# Designing a nanobody against a Phytophthora DUF6818 domain-containing protein

Target, the DUF6818 domain-containing protein from Phytophthora: MVQRGRRAGYHNYSVNEQMLLCTVAAEVKPLGRNMWEEVALEYNSRRGRSWLERDYDSLRRKFRNLYGKTKPTGNNDGFPPKLRPIALAHEVQYAIEMKGGAHVA

Starting nanobody, numbered sequentially rather than by an antibody scheme: QVQLVESGGGLVQAGGSLRLSCAASGSIDSTFAMGWYRQAPGKERELVAAIGILSGRTYYADSVKGRFTISRDNAKNTVYLQMNSLKPEDTAVYYCAAEDSLSLERYWGQGTQVTVSS

In silico complex, binder last:
């Protein structure tokens, strides 16, 4: 059995990893590669001892994946633990876009 | 921690309206979403509506879309649930909830009873 590589979802993020990623992204509000490298430094300095170290590209791709998801249609589960990172990612992406956009009154 | 205080529950006739309020206080800087759940006797607690604190993006259960509206007053750290066209099946204890980025646990209020009579 051939194990798929990183771009095929190998080394999936746990809910705790997703929450840390989103929390760090909220603090940094990354607008480009250099700032995503800041996210990676901070994420890895705060990760659990058993967690895989993640590079900036993995973290950026995972974050994009989280905020690109929609909640299940017709499901009354609301915010089960696995969906909390998705909701957080939406709020963080909104804040990133506000930082990067011009505020014209 | 976050404290949540619900108000606005009560008895109302079918077709009527109620407005629930939930005031949040305490360490709310990491709260990213708030919402309402409900639990009818013998049923599981279910999400009714939620709102993102920064974006204002709203989420609704299909059973309440078009009848219920969640909103937030930024200045008061308060969310509201406007409940219109109420039906007997909306009878439940309604709980305010807050989602926190620093915790996997959801904060809950004590609940407020909504009873819709036919």
């Amino acid at each position: 059995m051939v194990q798929r590589g990183r771009r095929a979802g190998y080394h999936n993020y746990s809910v705790n990893e997703q929450m840390l990623l989103c929390t760090v992204a909220a603090e940094v509000k990354p607008l480009g590669r250099n700032m995503w490298e800041e996210v990676a430094l901070e994420y890895n300095s705060r990760r659990g001892r058993s967690w895989l170290e993640r590079d900036y590209d993995s973290l950026r791709r995972k974050f994009r994946n989280l905020y690109g998801k929609t909640k299940p249609t017709g499901n009354n589960d609301g915010f089960p633990p696995k969906l909390r990172p998705i909701a957080l990612a939406h709020e963080v992406q909104y804040a990133i876009e506000m930082k990067g956009g011009a505020h014209v009154a | 921690q976050v404290q949540l205080v619900e108000s606005g529950g009560g008895l109302v006739q079918a077709g009527g309206s109620l407005r629930l309020s939930c005031a949040a206080s305490g360490s709310i800087d990491s709260t990213f979403a708030m919402g309402w759940y409900r639990q009818a006797p013998g049923k599981e607690r279910e999400l009714v509506a939620a709102i993102g604190i920064l974006s204002g993006r709203t989420y609704y259960a299909d059973s309440v879309k078009g009848r219920f509206t969640i909103s937030r007053d930024n200045a008061k750290n308060t969310v509201y649930l406007q409940m219109n066209s109420l039906k007997p099946e909306d009878t439940a204890v309604y709980y305010c909830a807050a989602e926190d980025s620093l915790s996997l646990e959801r904060y809950w209020g004590q609940g407020t009873q909504v009873t819709v009579s036919s």

All structures and binding outcomes here are computer predictions, not measurements.

## Round 1

Q: The binder's F32, in CDR1, rests against target residues R84, A87 and L88. What does the replacement F32Q do?

A: Predicted binding is reduced, and the starting design remains the incumbent. The variant cannot be placed reliably on the target. Polar glutamine is probably a poor substitute for a ring that covers a largely nonpolar patch.

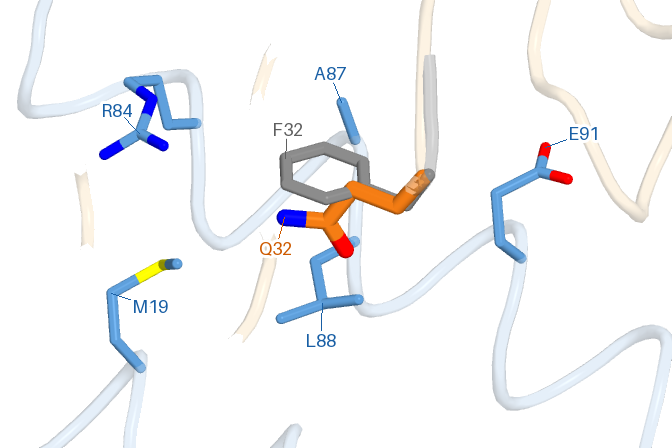
F32Q overlaid on the incumbent's pose, with the old side chain gray, the new one orange, and target residues including R84, A87 and L88 blue. In every panel, a dashed line is a polar contact in that particular model; the text counts only contacts that most of the models share.

## Round 2

Q: In CDR2, L54 hydrogen-bonds to the target's E91 through its backbone. How does L54A fare?

A: It is predicted to diminish binding, so leucine stays. No dependable pose emerges. Alanine can offer the same backbone bond, which suggests that the leucine side chain contributes something of its own.

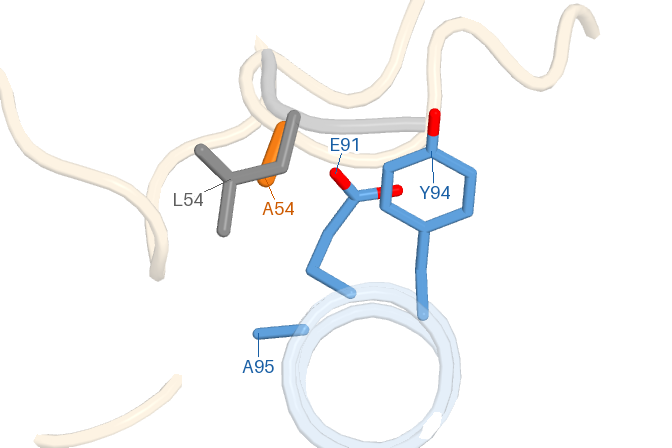
L54A superimposed on the incumbent's pose, beside target residues E91, Y94 and A95.

## Round 3

Q: L102, in CDR3, only grazes the target's T23. What follows from L102F?

A: Predicted binding is essentially unchanged, and the replacement is not kept. The new ring finds no lasting partner. The pose shifts, bringing binder Y59 against target L83, A87 and H90 while binder F32 leaves target R84, and these changes may offset each other.

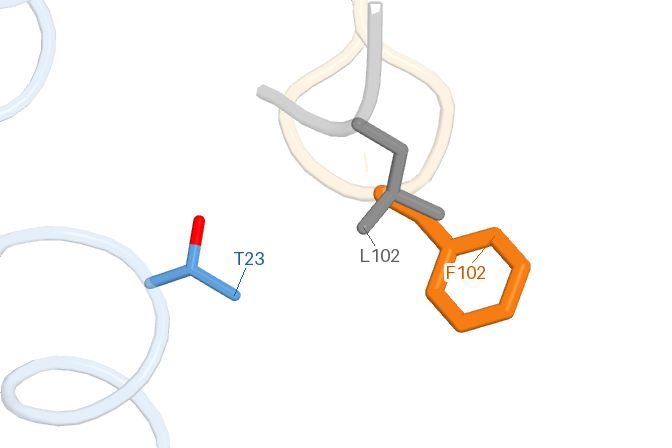
L102F beside the target's T23.

## Round 4

Q: Y59, in CDR2, lies against the target's F79 and hydrogen-bonds to its H90. What happens with Y59V?

A: Predicted binding is reduced, and tyrosine is retained. The variant's placement is uncertain, but valine has neither the reach nor the hydroxyl of tyrosine and probably cannot reproduce those contacts.

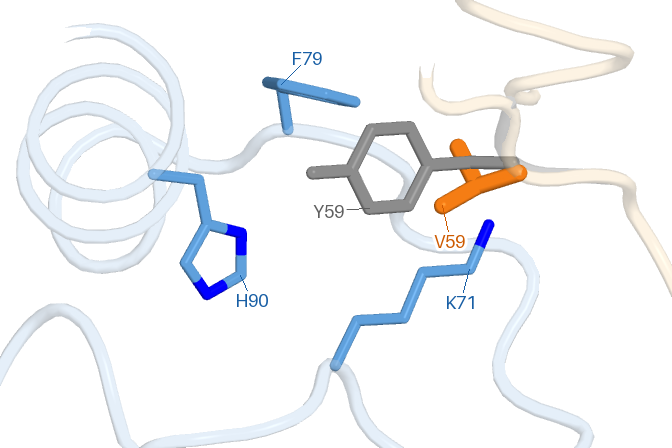
Y59V overlaid on the incumbent's pose, with target residues K71, F79 and H90.

## Round 5

Q: A33, in CDR1, brushes the target's F79. What is the effect of A33P?

A: Proline is predicted to diminish binding, so the incumbent stands. There is no trustworthy pose to inspect. Proline removes a backbone NH and restricts the chain, which may distort the end of CDR1.

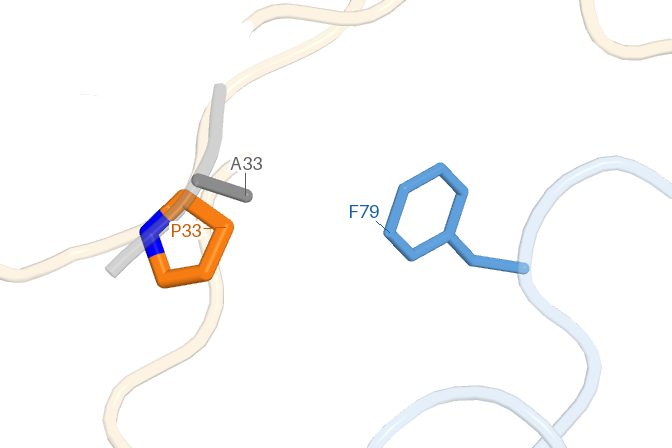
A33P superimposed on the incumbent's pose, near the target's F79.

## Round 6

Q: Binder F32 covers target R84, A87 and L88. In CDR3, L102 skims the target's T23 and R106 hydrogen-bonds to the backbone of its F79. How does F32I+L102R+R106L compare?

A: Predicted binding is reduced, and none of the three is kept. The complex is too uncertain to give contacts. Losing the ring at 32 or the hydrogen-bonding side chain at 106 could be responsible, as could the added charge at 102.

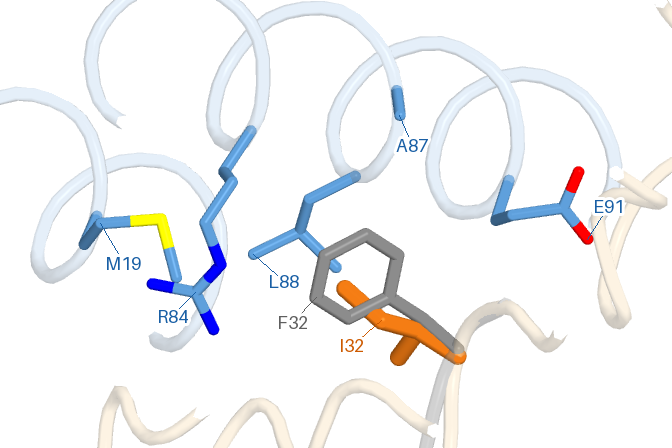
F32I overlaid on the incumbent's pose, among target residues M19, R84, A87, L88 and E91.

## Round 7

Q: In CDR2, S55 hydrogen-bonds to target E91 through both backbone and side chain, and touches target Y94. The backbone of CDR3's S103 bonds to target R84, part of the patch under binder F32. What about F32L+S55Y+S103Q?

A: This set is predicted to diminish binding and is dropped. It yields no reliable pose. Tyrosine may be too bulky for the serine's place beside target E91, though any of the replacements could contribute.

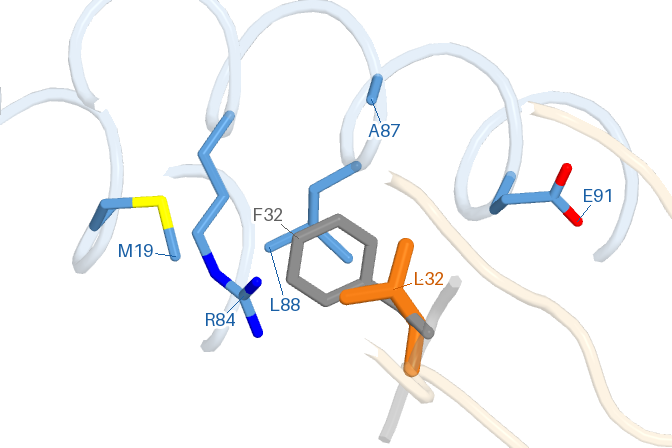
F32L with target residues M19, R84, A87, L88 and E91.

## Round 8

Q: G52, in CDR2, makes only glancing contact with target E91. Binder F32 sits on target R84, A87 and L88, and binder S55 engages target E91 and Y94. What does F32W+G52F+S55T do?

A: Predicted binding is improved, and this variant becomes the incumbent. W32 covers the same target residues as the old ring, F52 reaches target F79 and E91, and T55 hydrogen-bonds to target E91 while leaning on it and on Y94.

The pose also shifts. Binder Y37 meets target D77, binder L54 trades its backbone bond to target E91 for contact with target V92, and binder R57 leaves target H90 for a salt bridge with E91. Binder E99 loses its close packing against target R84. Added aromatic surface plausibly fills the interface better, but no single replacement can take the credit.

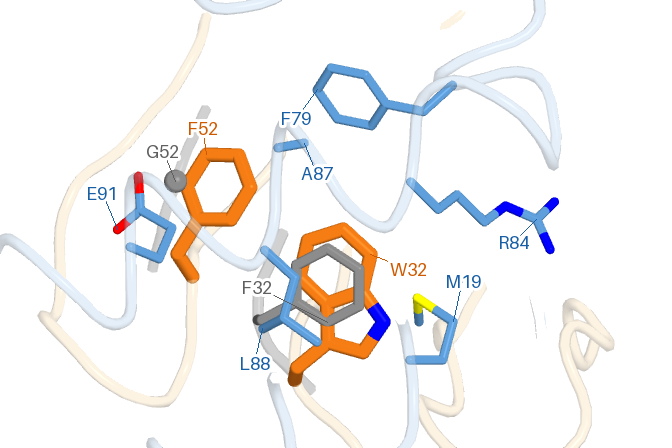
F32W and G52F with target residues M19, F79, R84, A87, L88 and E91.

## Round 9

Q: In the incumbent's CDR3, S101 hydrogen-bonds to target T23. L104 lies against target V15 and M19, with its backbone bonded to target R84. R106 bonds to the target backbone at D77 and F79, close to the like charge of R84. What comes of S101L+L104G+R106D?

A: Predicted binding is greatly reduced, and the incumbent stays. No credible pose is found. Aspartate might ease the repulsion from target R84, but the set removes hydrogen-bonding groups at 101 and 106 and a nonpolar side chain at 104, any of which could matter more.

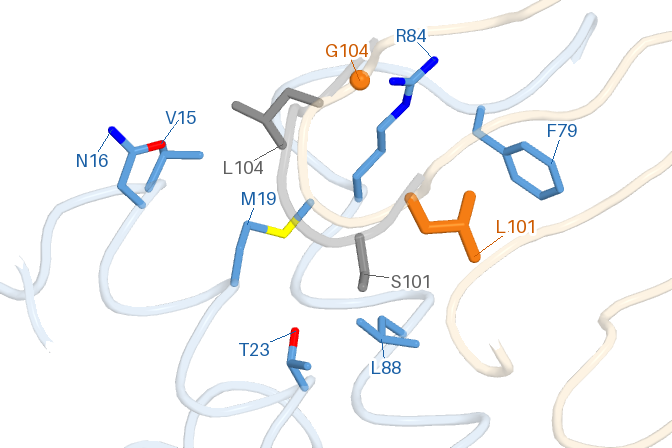
S101L and L104G with target residues including V15, M19, T23 and R84.

## Round 10

Q: Binder L102 now rests against the target's T23. How does L102V fare?

A: Predicted binding stays about the same, so leucine remains. Valine makes no persistent contact, while binder L47 gains contact with target G78, and binder Y59 touches target T73 and hydrogen-bonds to its backbone. Together with round 3, this suggests that position 102 tolerates nonpolar side chains of different sizes.

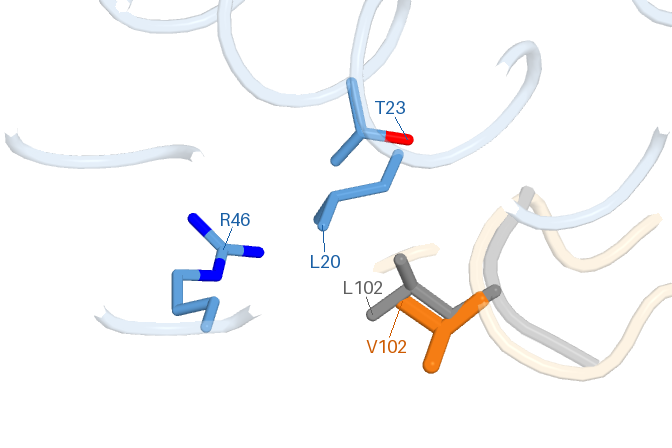
L102V near target residues L20, T23 and R46.

## Round 11

Q: Binder S101 hydrogen-bonds to target T23. What does S101L do on its own?

A: It is predicted to diminish binding sharply, and serine is kept. The variant has no well-defined pose. Leucine cannot make a side-chain hydrogen bond and may crowd the site. This replacement could account for the loss in round 9, although that does not show the other two were harmless.

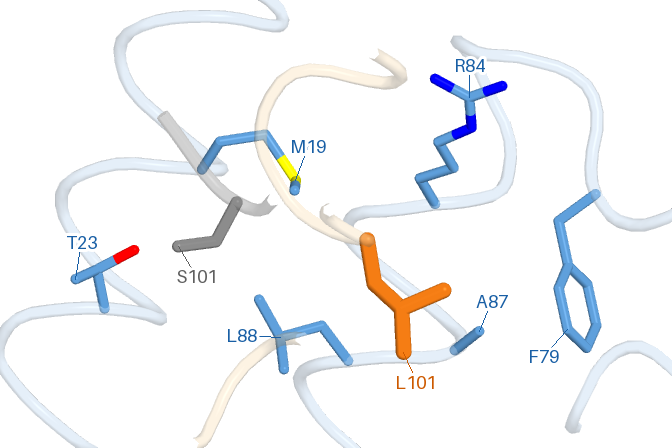
S101L overlaid on the incumbent's pose, with target residues including M19, T23 and L88.

## Round 12

Q: Binder T55 hydrogen-bonds to the target's E91 and nestles against both E91 and Y94. What is the effect of T55D?

A: Predicted binding is strongly reduced, so threonine stays. The new contacts cannot be read with confidence, but a likely cause is repulsion between aspartate and the negative charge of target E91.

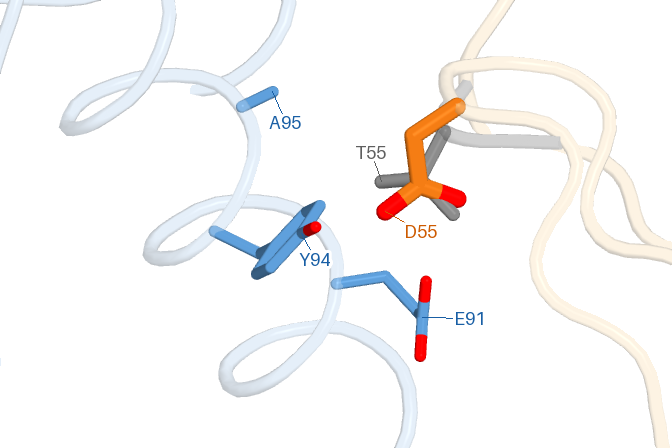
T55D superimposed on the incumbent's pose, beside target residues E91, Y94 and A95.

## Round 13

Q: In the incumbent, A33 has no consistent contact with the target. What happens with A33L?

A: Predicted binding is greatly improved, and A33L is carried forward. L33 presses against target F79. Elsewhere, binder L47, Y59 and L102 gain contacts with target N76, T73 and L20, respectively. Leucine appears to span a gap to the F79 ring that alanine leaves open, without the backbone constraint of proline.

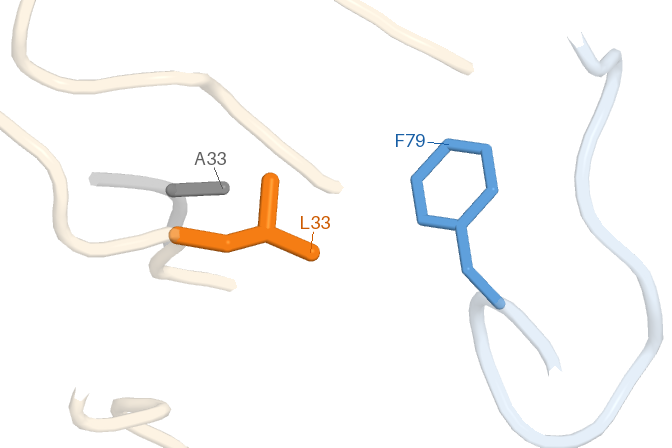
A33L beside the target's F79.

## Round 14

Q: Binder R57 lies along target E91 and Y94, forming a salt bridge with E91 despite the positive target K71 nearby. Binder E99 forms a salt bridge with target R84, while binder L104 touches target M19 and bonds to R84 through its backbone. How does R57G+E99M+L104P compare?

A: The combination is predicted to diminish binding severely and is set aside. G57 loses steady contact, M99 touches target R84 without pairing with its charge, and P104 scarcely reaches it. Binder L54 also loses target A26 and A95. The missing salt bridges and backbone bond are plausible causes, but their shares cannot be separated.

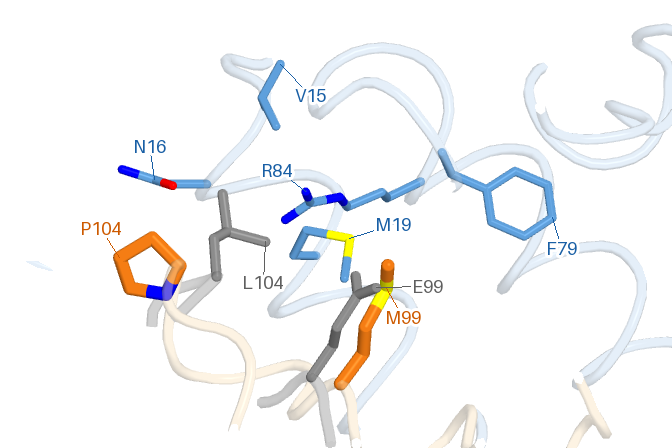
L104P and E99M with target residues V15, N16, M19, F79 and R84.

## Round 15

Q: Binder R106 now forms a salt bridge with target D77 and hydrogen-bonds to its backbone, while sitting near the positive target R84. What does R106H do?

A: Predicted binding is reduced, and arginine is retained. Histidine only brushes target D77. Shorter and mostly uncharged, it probably gives up more attraction to D77 than it saves in repulsion from R84.

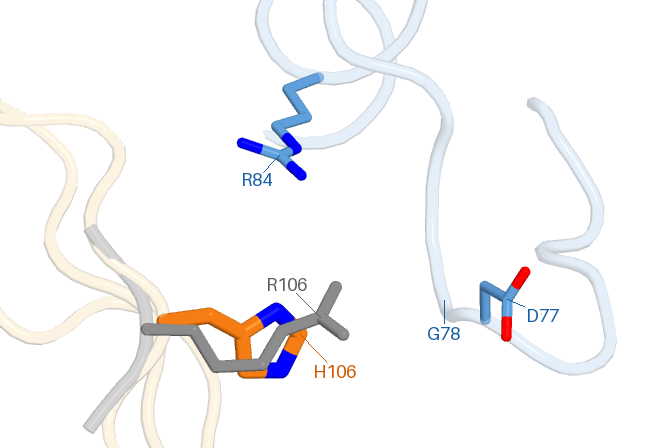
R106H with target residues D77, G78 and R84.

## Round 16

Q: S30, in CDR1, has no stable contact with the target. What follows from S30N?

A: Asparagine is predicted to boost binding and joins the incumbent. N30 lightly touches target T23 and R46, while binder L47 loses its packing against target N76. These small changes do not explain the gain.

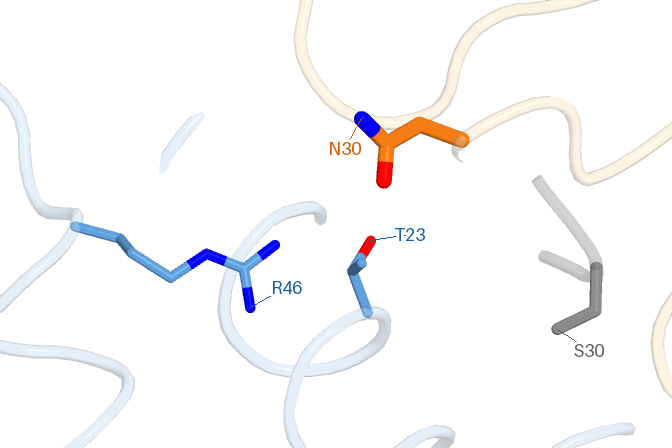
S30N near target residues T23 and R46, with the earlier binder overlaid on the new pose.

## Round 17

Q: Binder F52 lies against the target's F79 and E91. How does F52L fare?

A: Predicted binding is reduced by a wide margin, so phenylalanine stays. L52 still meets target E91 but no longer target F79. Nonpolar character alone seems insufficient here, and the ring's reach or flat face is probably what engages F79.

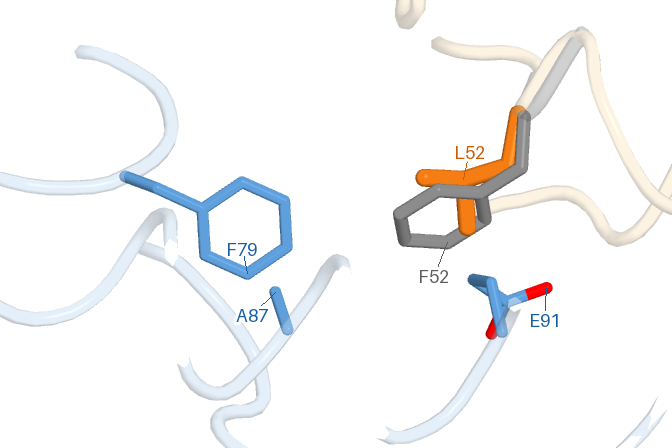
F52L with target residues F79, A87 and E91.

## Round 18

Q: Binder W32 covers target M19, R84, A87 and L88. Binder Y59 touches target T73 and bonds to its backbone, and binder S101 bonds to target T23. What comes of W32Y+Y59L+S101L?

A: Predicted binding is greatly reduced, and the incumbent holds. Y32 retains only target L88, L59 meets target F79 instead of T73, and L101 touches target L88 with no bond to T23. Binder Y37 gains target G78, while binder L54 and L104 lose target A26 and V15, respectively. S101L was costly alone in an earlier incumbent, so this result says little about the other two individually.

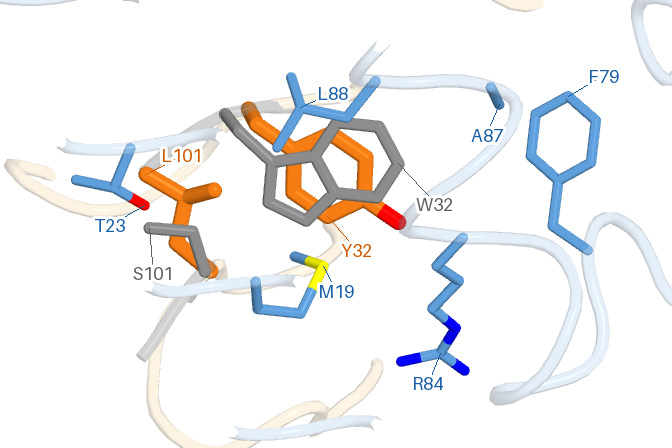
W32Y and S101L with target residues including M19, T23, R84 and L88.

## What this target wants from a binder

The best design overall carries S30N+F32W+A33L+G52F+S55T. Its predicted binding is greatly improved over the start, and its interface is modelled with confidence.

Final nanobody: QVQLVESGGGLVQAGGSLRLSCAASGSIDNTWLMGWYRQAPGKERELVAAIFILTGRTYYADSVKGRFTISRDNAKNTVYLQMNSLKPEDTAVYYCAAEDSLSLERYWGQGTQVTVSS

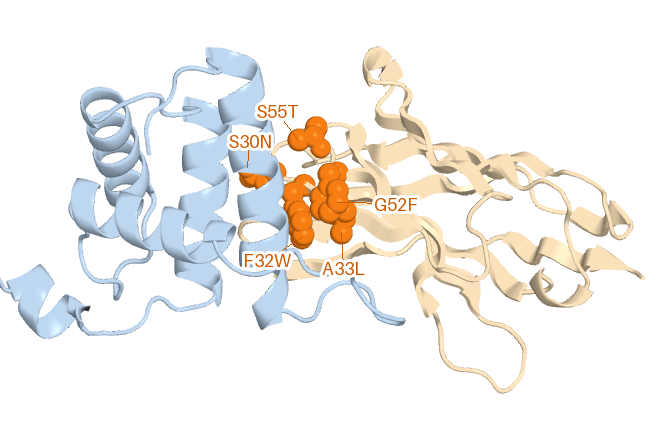
The whole final complex, with the target pale blue, the binder pale orange, and side chains that differ from the start as orange spheres.

The predictions favor nonpolar side chains that reach the target's F79, with leucine at binder position 33 and phenylalanine at 52 each supported by a single replacement. They also favor a large aromatic at 32, over target M19, R84, A87 and L88, although tryptophan's own contribution is never isolated. Binder L54 adds nonpolar contact with target A26, V92 and A95.

Around this core, the favored polar residues match their partners closely. Small hydroxyl side chains, S101 and T55, hydrogen-bond to target T23 and E91, and the longer Y59 reaches the backbone of target T73. Binder R57, E99 and R106 pair with target E91, R84 and D77, respectively, though only R106 is tested alone. Binder L104 covers target V15 and M19 while its backbone bonds to R84. Asparagine is favored at 30 for unclear reasons, and 102 tolerates leucine, valine or phenylalanine.

The predictions argue against a negative charge at binder position 55, leucine at 101, proline at 33 and glutamine at 32. They also disfavor the smaller side chains tried at 52, 54, 59 and 106.